# Binder notes: short-chain dehydrogenase/reductase (Pentapetalae)

Target sequence: MWWFERNDLSGFSASSTAEQVTEGIDGSGLTAIVTGASSGIGFETARVLALRGVHVVMAVRNIAAGNEVQGTIIKENPCAKVNAMELDLSSIASVRKFATEFNSSGLPLNILM

Starting binder: QKNKLLIIIPVPDDKKDEEKIEILLEAFKEYLKKNGIDKIEYYILPADAPDKEIFKILRNFMQ

A model of the two together, with the target as the first chain:
């Protein structure tokens, strides 16, 4: 039975608590790394920060899932600055590679979650 | 805002994630020094922290 389908759709409501709390905030010029961005609080954080003009780097274990989330966010907010980067927190090599790539990008780091 | 870093760590289900976050922070430490970041706001939140509290922290940081 499809008990979860309506809950998934309602998670994009403009009246969400995150949107209400951050209303009127201009995050332009800021960059955030959001771990676990493909679901749950990570997804909501990434979505709402991007809505407020923050450049969001979604640190995800599954890059294909991250690309899907990016597409969802841009569909709702075409001006969103959001991209996925692979990160496996269980792999020290992945963490170091991620940090090296981010440091090379020239983006600032203002928020890490 | 410009010279500040906000770090929010929910209490992870697995302590290993916390250790990897520390390695990630160590990797960015040199970036922070090179770019004149002189303030780090740091929050460790319980797993059951309301989403509202997380977004209040983000709002206050971005103001």
């Amino acid at each position: 039975m499809w008990w979860f389908e309506r809950n998934d759709l309602s998670g994009f409501s403009a009246s969400s608590t995150a949107e209400q709390v951050t209303e009127g905030i201009d995050g332009s010029g800021l960059t955030a790394i959001v771990t676990g961005a493909s679901s749950g609080i990570g997804f909501e954080t990434a979505r709402v920060l991007a809505l407020r003009g923050v450049h969001v780097v979604m640190a995800v274990r599954n890059i294909a899932a991250g690309n899907e989330v990016q597409g969802t966010i841009i569909k709702e907010n075409p001006c969103a600055k959001v991209n996925a980067m692979e990160l496996d927190l269980s792999s020290i090599a992945s963490v170091r590679k991620f940090a090296t790539e981010f440091n090379s990008s020239g983006l600032p780091l203002n928020i890490l979650m | 805002q410009k010279n500040k870093l906000l770090i929010i760590i929910p209490v992870p289900d697995d302590k290993k994630d916390e250790e990897k976050i520390e390695i990630l922070l160590e990797a960015f430490k040199e970036y922070l020094k090179k770019n004149g970041i002189d303030k780090i706001e740091y929050y460790i939140l319980p797993a059951d922290a309301p989403d509202k509290e997380i977004f209040k922290i983000l709002r206050n940081f971005m103001q």

Structures and outcomes alike are computed, with the effect of each edit judged from the modelled interface and never from an experiment.

## Strand 1 and the face of helix 2

Round 1 combines L6Q, L24I and F55W. The variant is expected to be a far weaker binder, so the starting design stays the baseline. In the baseline, L6 on strand 1 pairs backbone to backbone with target N110 and L112, L24 on helix 1 lightly touches V95 and L112, and F55 on helix 2 fills a patch formed by A18, V21, T22, I41, E44 and T45. The model finds no reliable placement for the variant, so its new contacts can't be read, and the blame can't be divided among the three edits.

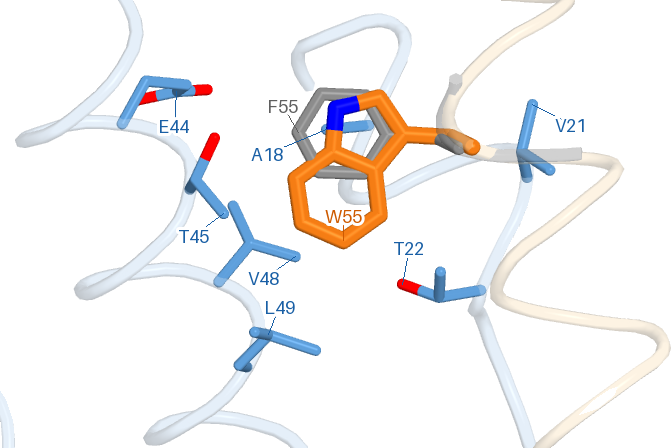
F55W, with the old side chain in gray, the new one in orange and target residues A18, V21, T22, E44, T45, V48 and L49 in blue. Each close-up shows one of several predicted models, with close polar atoms joined by dashes; some don't hold up in repeat predictions, and the text doesn't count them.

Round 2 brings Q1K, L5Y, D17S and F28L. Predicted affinity falls steeply, and the baseline is unchanged. Two of these positions sit on greasy target surface: L5 on strand 1 lies against L109, N110 and I111, while F28 on helix 1 is surrounded by I33, F98, A99, F102, N103 and L109. Q1 offers a backbone H-bond to N110, and D17 has no steady contact. Leucine is smaller than phenylalanine and has no ring, so F28L may leave that pocket underfilled, but the binder's placement is too uncertain to confirm it.

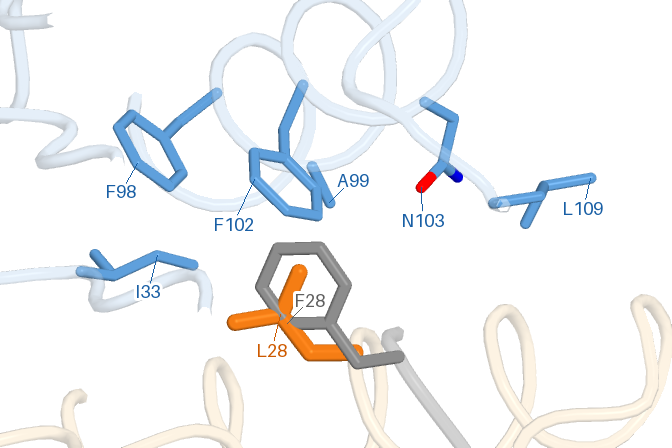
F28L beside target residues I33, F98, A99, F102, N103 and L109.

Round 3 is a single edit on helix 2, D51L. By the score it is level with the baseline, which is kept. D51 rests against target I41; L51 makes only light contact with A18, I41 and E44. Nearby, L58 gains M113, but I54 and F55 both let go of I41, and Y31 loses P108. The leucine's extra greasy surface probably buys little because neighboring contacts are lost.

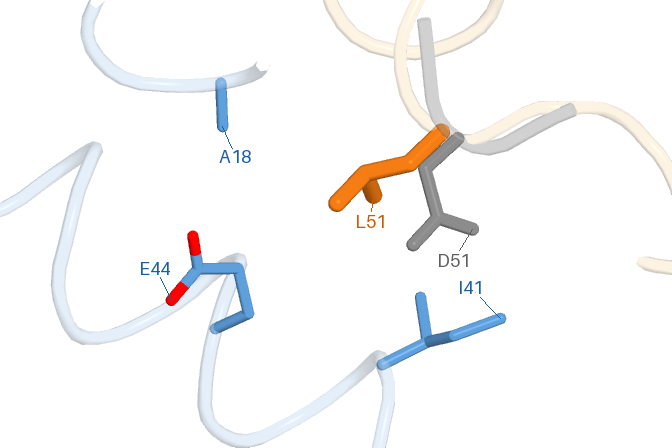
D51L near target residues A18, I41 and E44.

Round 4 joins L5W, K52T, K56I and L58S. The variant is much less likely to bind, by the model, and isn't carried forward. L5 covers L109, N110 and I111 from strand 1. On helix 2, K52 lies along T17, K56 grazes V21, and L58 meets I111. Swapping L58 for a small, polar serine plausibly costs greasy contact at I111, though three other edits are present and no dependable pose shows what replaces the old contacts.

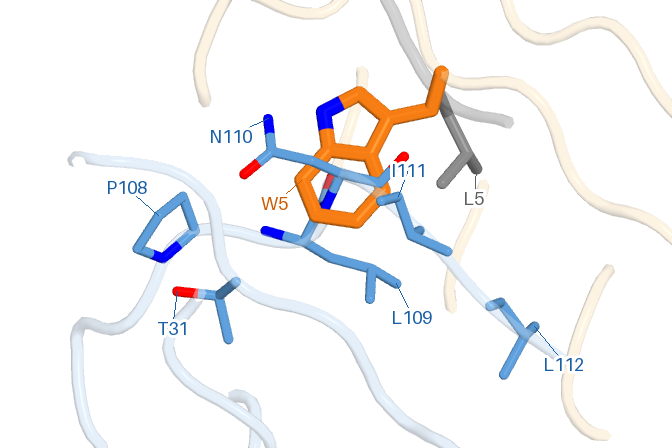
L5W, laid onto the earlier pose, with target residues T31, P108, L109, N110, I111 and L112.

Round 5 makes L6S and I8T on strand 1, D17W on helix 1 and F61H on helix 2. It is far inferior by the score, and the baseline holds. Both strand residues pair through their backbones, L6 with N110 and L112, I8 with L112, and I8 also covers M113. F61 sits over N110 and I111, while D17 touches nothing steadily. Three of the four edits replace greasy side chains with more polar ones, a likely handicap here, but the model can't place the variant well enough to show which matters most.

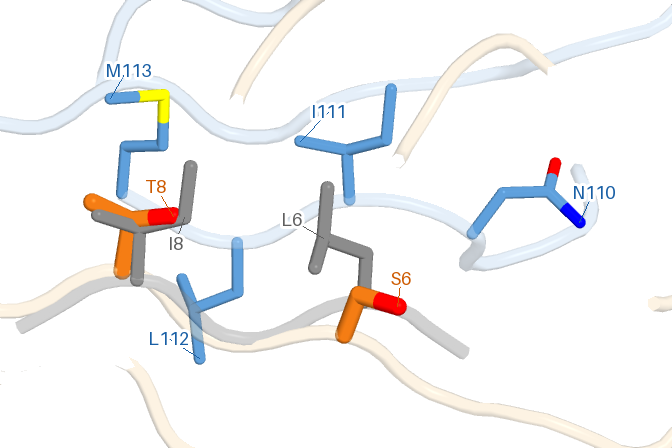
L6S and I8T along target residues N110, I111, L112 and M113.

Round 6 tests L6I, L58Q and F61Y together. Again the variant is expected to bind far more weakly, and the baseline stands. L6I keeps a greasy side chain at the strand position paired with N110 and L112. L58Q puts a polar amide where leucine met I111, and F61Y adds a hydroxyl to the ring over N110 and I111. With the new pose unresolved, the contacts don't explain which change hurts.

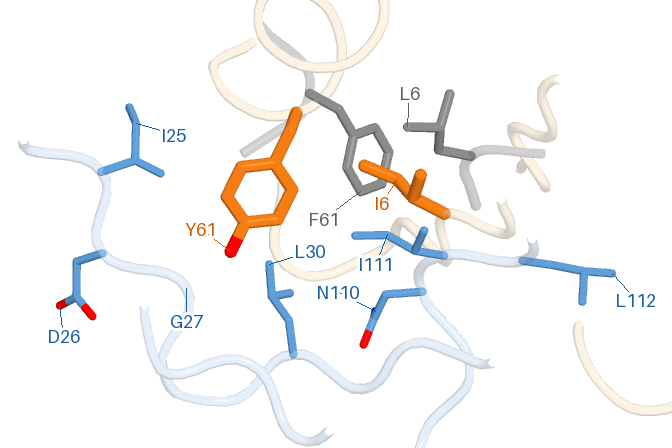
L6I and F61Y, laid onto the earlier pose, with target residues I25, D26, G27, L30, N110, I111 and L112.

## Helix 1 against the target's helices

Round 7 groups N3G, I23N, F28H and F55M. Predicted affinity drops plainly, and the edits are dropped. This time the pose is readable, and it has shifted. N23 loses the contact I23 had with V95, and H28 loses all of F28's steady contacts. M55 keeps A18, V21, E44 and T45 but gives up T22 and I41. Y31 also loses P108 and L109, including its side-chain H-bond to the L109 backbone. N3 had no steady contact to lose. The more polar H28 probably suits the greasy pocket poorly, although the shift clouds each edit's share.

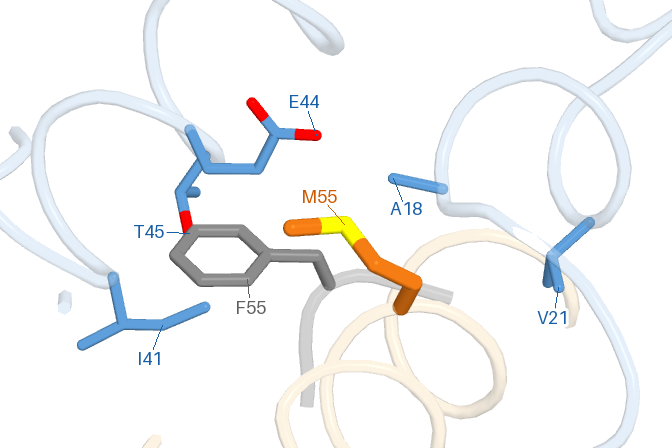
F55M, with the old binder laid onto the new pose, near target residues A18, V21, I41, E44 and T45.

Round 8 pairs L24V on helix 1 with D51T, F55L and R59S on helix 2. The variant is a weaker binder by prediction, so the baseline remains. L55 still reaches A18 and V21 and picks up V48, but loses T22, I41, E44 and T45. T51 keeps I41. S59 trades R59's contacts with V21 and I25 for a side-chain H-bond to the V21 backbone, and V24 keeps only a light touch on L112. Elsewhere, I23 leaves V95 and F28 leaves F102. Shorter side chains at 55 and 59 may simply cover less of the target.

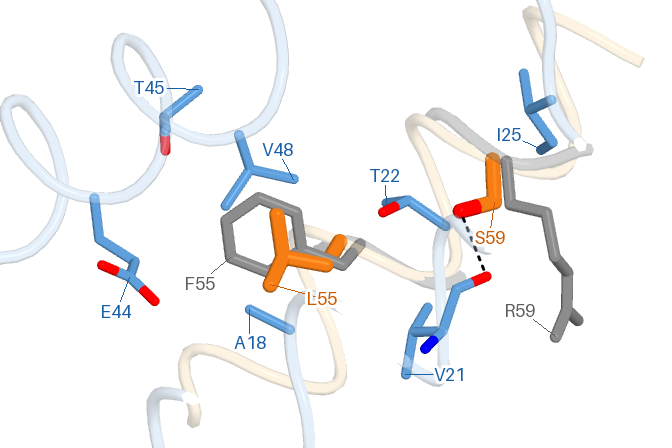
F55L and R59S among target residues A18, V21, T22, I25, E44, T45 and V48.

Round 9 changes only K20R, on helix 1. Predicted affinity is essentially unchanged, and K20 is retained. The arginine lies more firmly against L89 than the lysine did, while Y31 loses P108. Both side chains are long and positively charged, which may be why the swap matters so little.

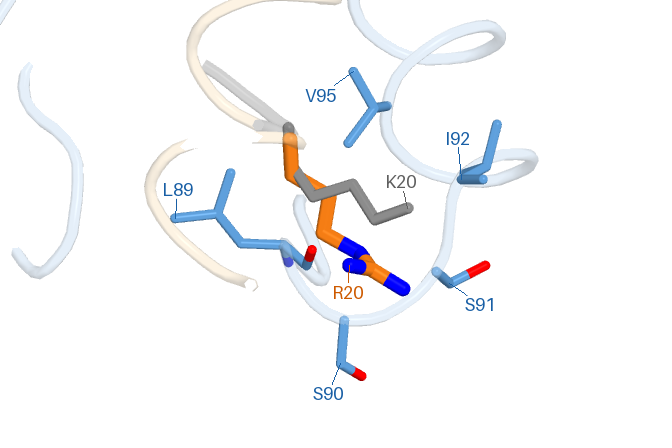
K20R near target residues L89, S90, S91, I92 and V95.

Round 10 consists of L6S, I23A and R59Q. It is far less likely to bind, by the model, and the baseline is untouched. Before the edits, L6 pairs with N110 and L112, I23 covers V95, and R59 spans V21 and I25. All three new side chains are smaller, so lost coverage is a reasonable suspicion, but the model offers no trustworthy pose in which to check it.

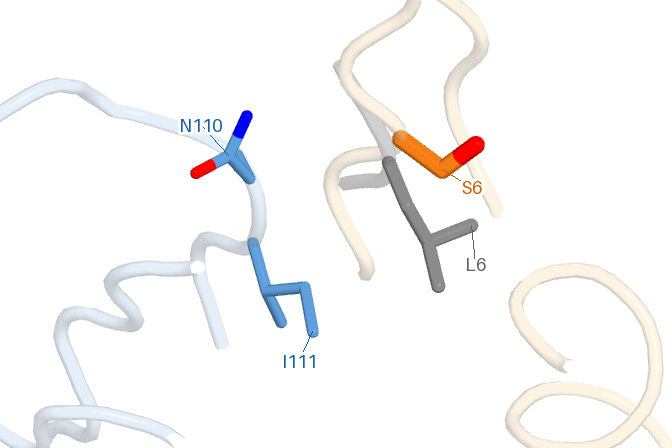
L6S, laid onto the earlier pose, beside target residues N110 and I111.

## The far end of helix 1

Round 11 has one edit, N35Q, near the end of helix 1. It is expected to be a far stronger binder and becomes the new baseline. N35 has no steady target contact, whereas Q35 lies against P108 and L109 and makes a side-chain H-bond to the L109 backbone. Y31 gives up that H-bond and P108 but gains F102. K4 adds a backbone H-bond to N110, and L24 settles on L112, while I23 loses V95. Glutamine has the same amide as asparagine on a longer side chain, and that added reach probably helps.

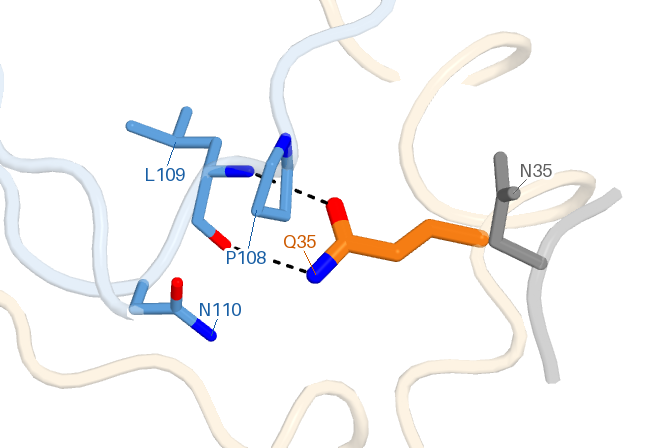
N35Q facing target residues P108, L109 and N110.

Round 12 is K56R on helix 2. The score barely moves, and K56 stays. Lysine and arginine alike only brush V21, and both carry a positive charge, so little difference would be expected.

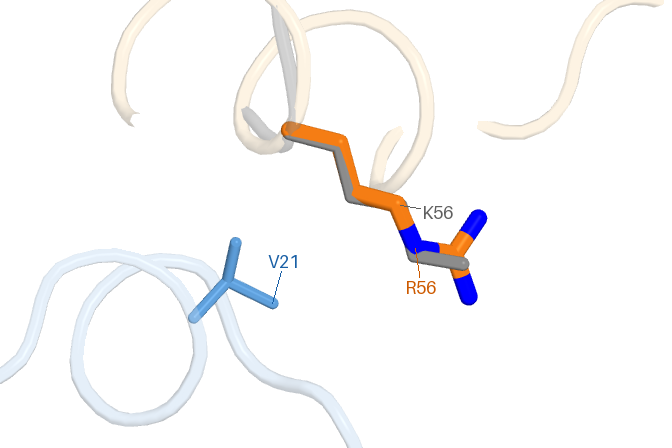
K56R beside target residue V21.

Round 13 sets I21M and I23N on helix 1 alongside A49V in a loop. Together they are superior by the score, and all three are carried forward. M21 rests more firmly on L112 than I21 did, giving up a light touch on L89. N23 moves from grazing V95 to contacting I92. V49, like A49, has no steady contact. Methionine's long, flexible side chain may help at 21, but the edits aren't separated.

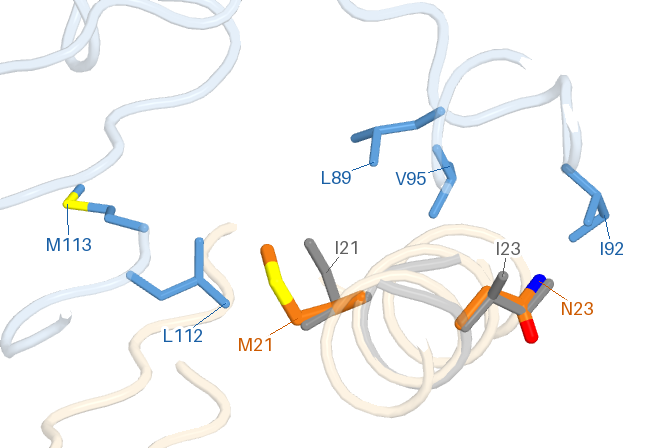
I21M and I23N around target residues L89, I92, V95, L112 and M113.

Round 14 makes the single edit I7V on strand 1. The variant is predicted to bind about as well as the baseline, which keeps I7. Either side chain touches L112 only lightly. L5 gains I111, but K4 loses its backbone H-bond to N110. Valine is only slightly smaller and just as greasy, consistent with the small effect.

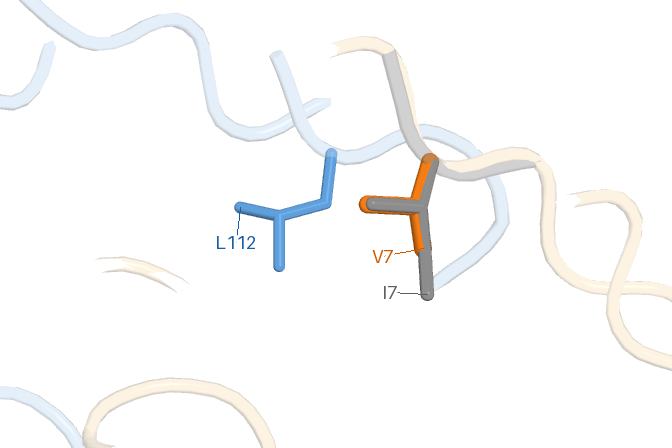
I7V near target residue L112.

## Strand 1 and helix 2 revisited

Round 15 introduces L5F, K20D, D51M and F55M. Predicted affinity rises, and all four edits enter the baseline. F5 keeps L109 and N110 and adds L112. M51 extends from I41 to A18 and E44. M55 regains T22 but loses I41 and E44, while D20 keeps L89 and loses S90. There are costs elsewhere: Q1 leaves L30, M21 leaves L112, and I54 leaves M113. The wider greasy contact from F5 and M51 may outweigh them, though no single edit can claim the gain.

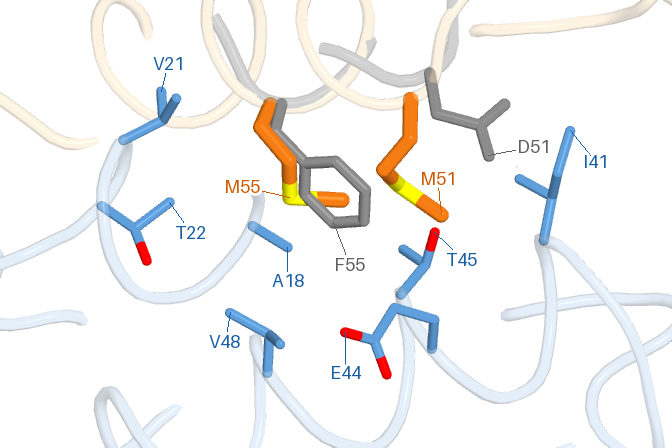
F55M and D51M among target residues A18, V21, T22, I41, E44, T45 and V48.

Round 16 applies A27L, R59M, F61W and Q63N. The variant is expected to be a much weaker binder, and the baseline stays. A27 on helix 1 lightly touches V95, A99 and N103. Toward the binder's end, R59 covers V21 and I25, F61 covers N110 and I111, and Q63 meets I25. Leucine and tryptophan are both bulkier than what they replace and may crowd the interface, but without a settled pose this is only a possibility.

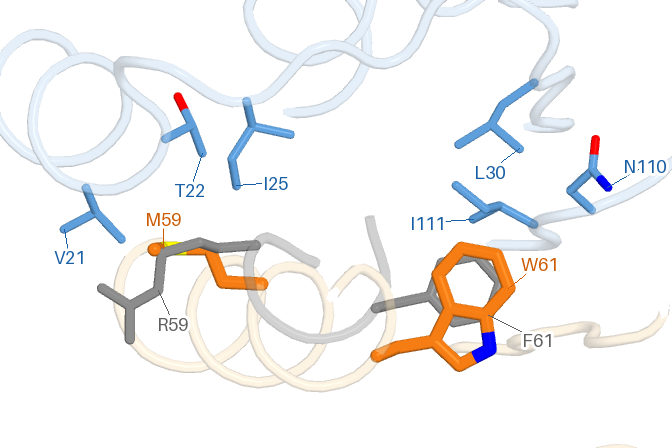
R59M and F61W near target residues V21, T22, I25, L30, N110 and I111.

Round 17 comprises F5L, D14G, M51E and L58I. It is inferior by the score, so none is kept. L5 loses L112. E51 holds I41 and E44 but drops A18, and its negative charge sits close to that of target E44, a probable penalty. I58 touches L49 and I111 only lightly, where L58 was firmly set. D14 had no steady contact, and M55 loses T22. Gains by L6 at I111, M21 at L112 and I54 at M113 don't rescue the prediction.

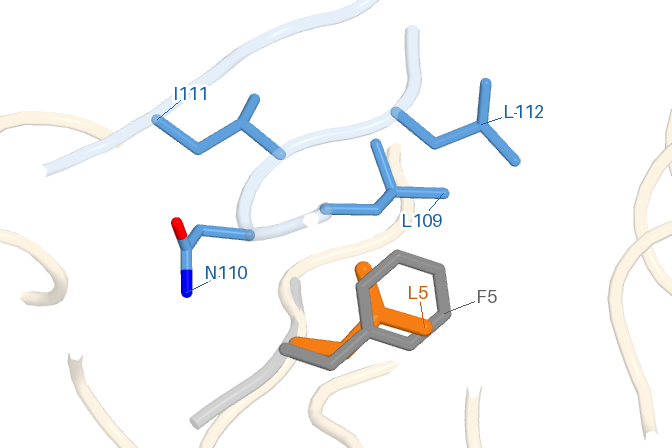
F5L against target residues L109, N110, I111 and L112.

Round 18 unites Y31L, M55W and F61A. Predicted affinity falls sharply, and the baseline is retained. W55 keeps all of M55's contacts and adds V48 and L49. L31, however, reaches only A99, losing F102, N103, L107 and the side-chain H-bond to the L107 backbone. A61 loses N110 and I111 altogether. K2 and K4 lose their backbone H-bonds to N110, and F5 leaves L109. M21 gains T35 and Q35 gains an H-bond to N103. The losses of aromatic bulk at 31 and 61 are the likelier burden, though the edits aren't isolated.

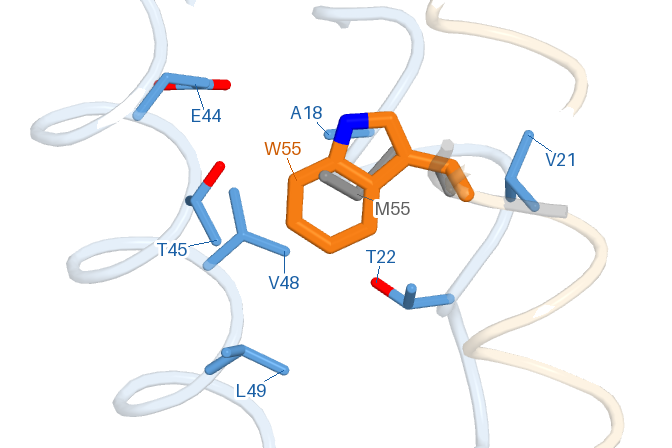
M55W among target residues A18, V21, T22, E44, T45, V48 and L49.

The best design is therefore the one from round 15, predicted to be a far stronger binder than the start.

Final binder: QKNKFLIIIPVPDDKKDEEDMENLLEAFKEYLKKQGIDKIEYYILPADVPMKEIMKILRNFMQ

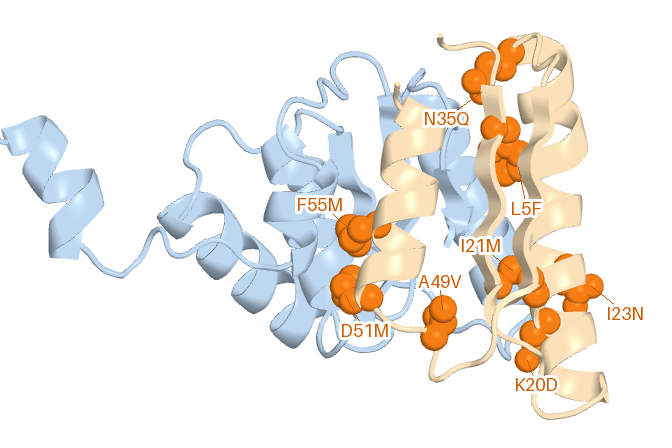
The whole final complex, with the target in pale blue, the binder in pale orange and the side chains that differ from the start as orange spheres.

## What this target wants from a binder

The predictions favor a strand that pairs with target N110 and L112. Position 6 is best left as leucine: glutamine, serine and isoleucine all appear only in failed groups. At 5, leucine works and phenylalanine arrives with a gain, while tyrosine and tryptophan appear only in failed groups.

On helix 1, F28 fills the greasy pocket around F98, A99 and F102, and Y31 adds ring contact and a side-chain H-bond. The clearest single lesson is at 35, where glutamine's longer amide reaches P108 and L109 and asparagine does not.

Helix 2 needs greasy side chains at 51, 55, 58 and 61. Methionine at 51 and 55 belongs to the best design, but M55 also appears in a losing group, so its value depends on context. Leucine at 58 and phenylalanine at 61 outlast every replacement tried, always in combination. R59 likewise looks worth keeping for its cover of V21 and I25.

The predictions advise against an acid at 51 near target E44, and against small or polar replacements at 28, 58 and 61. Positions 7 and 56 tolerate close relatives, so they offer little to gain from such swaps.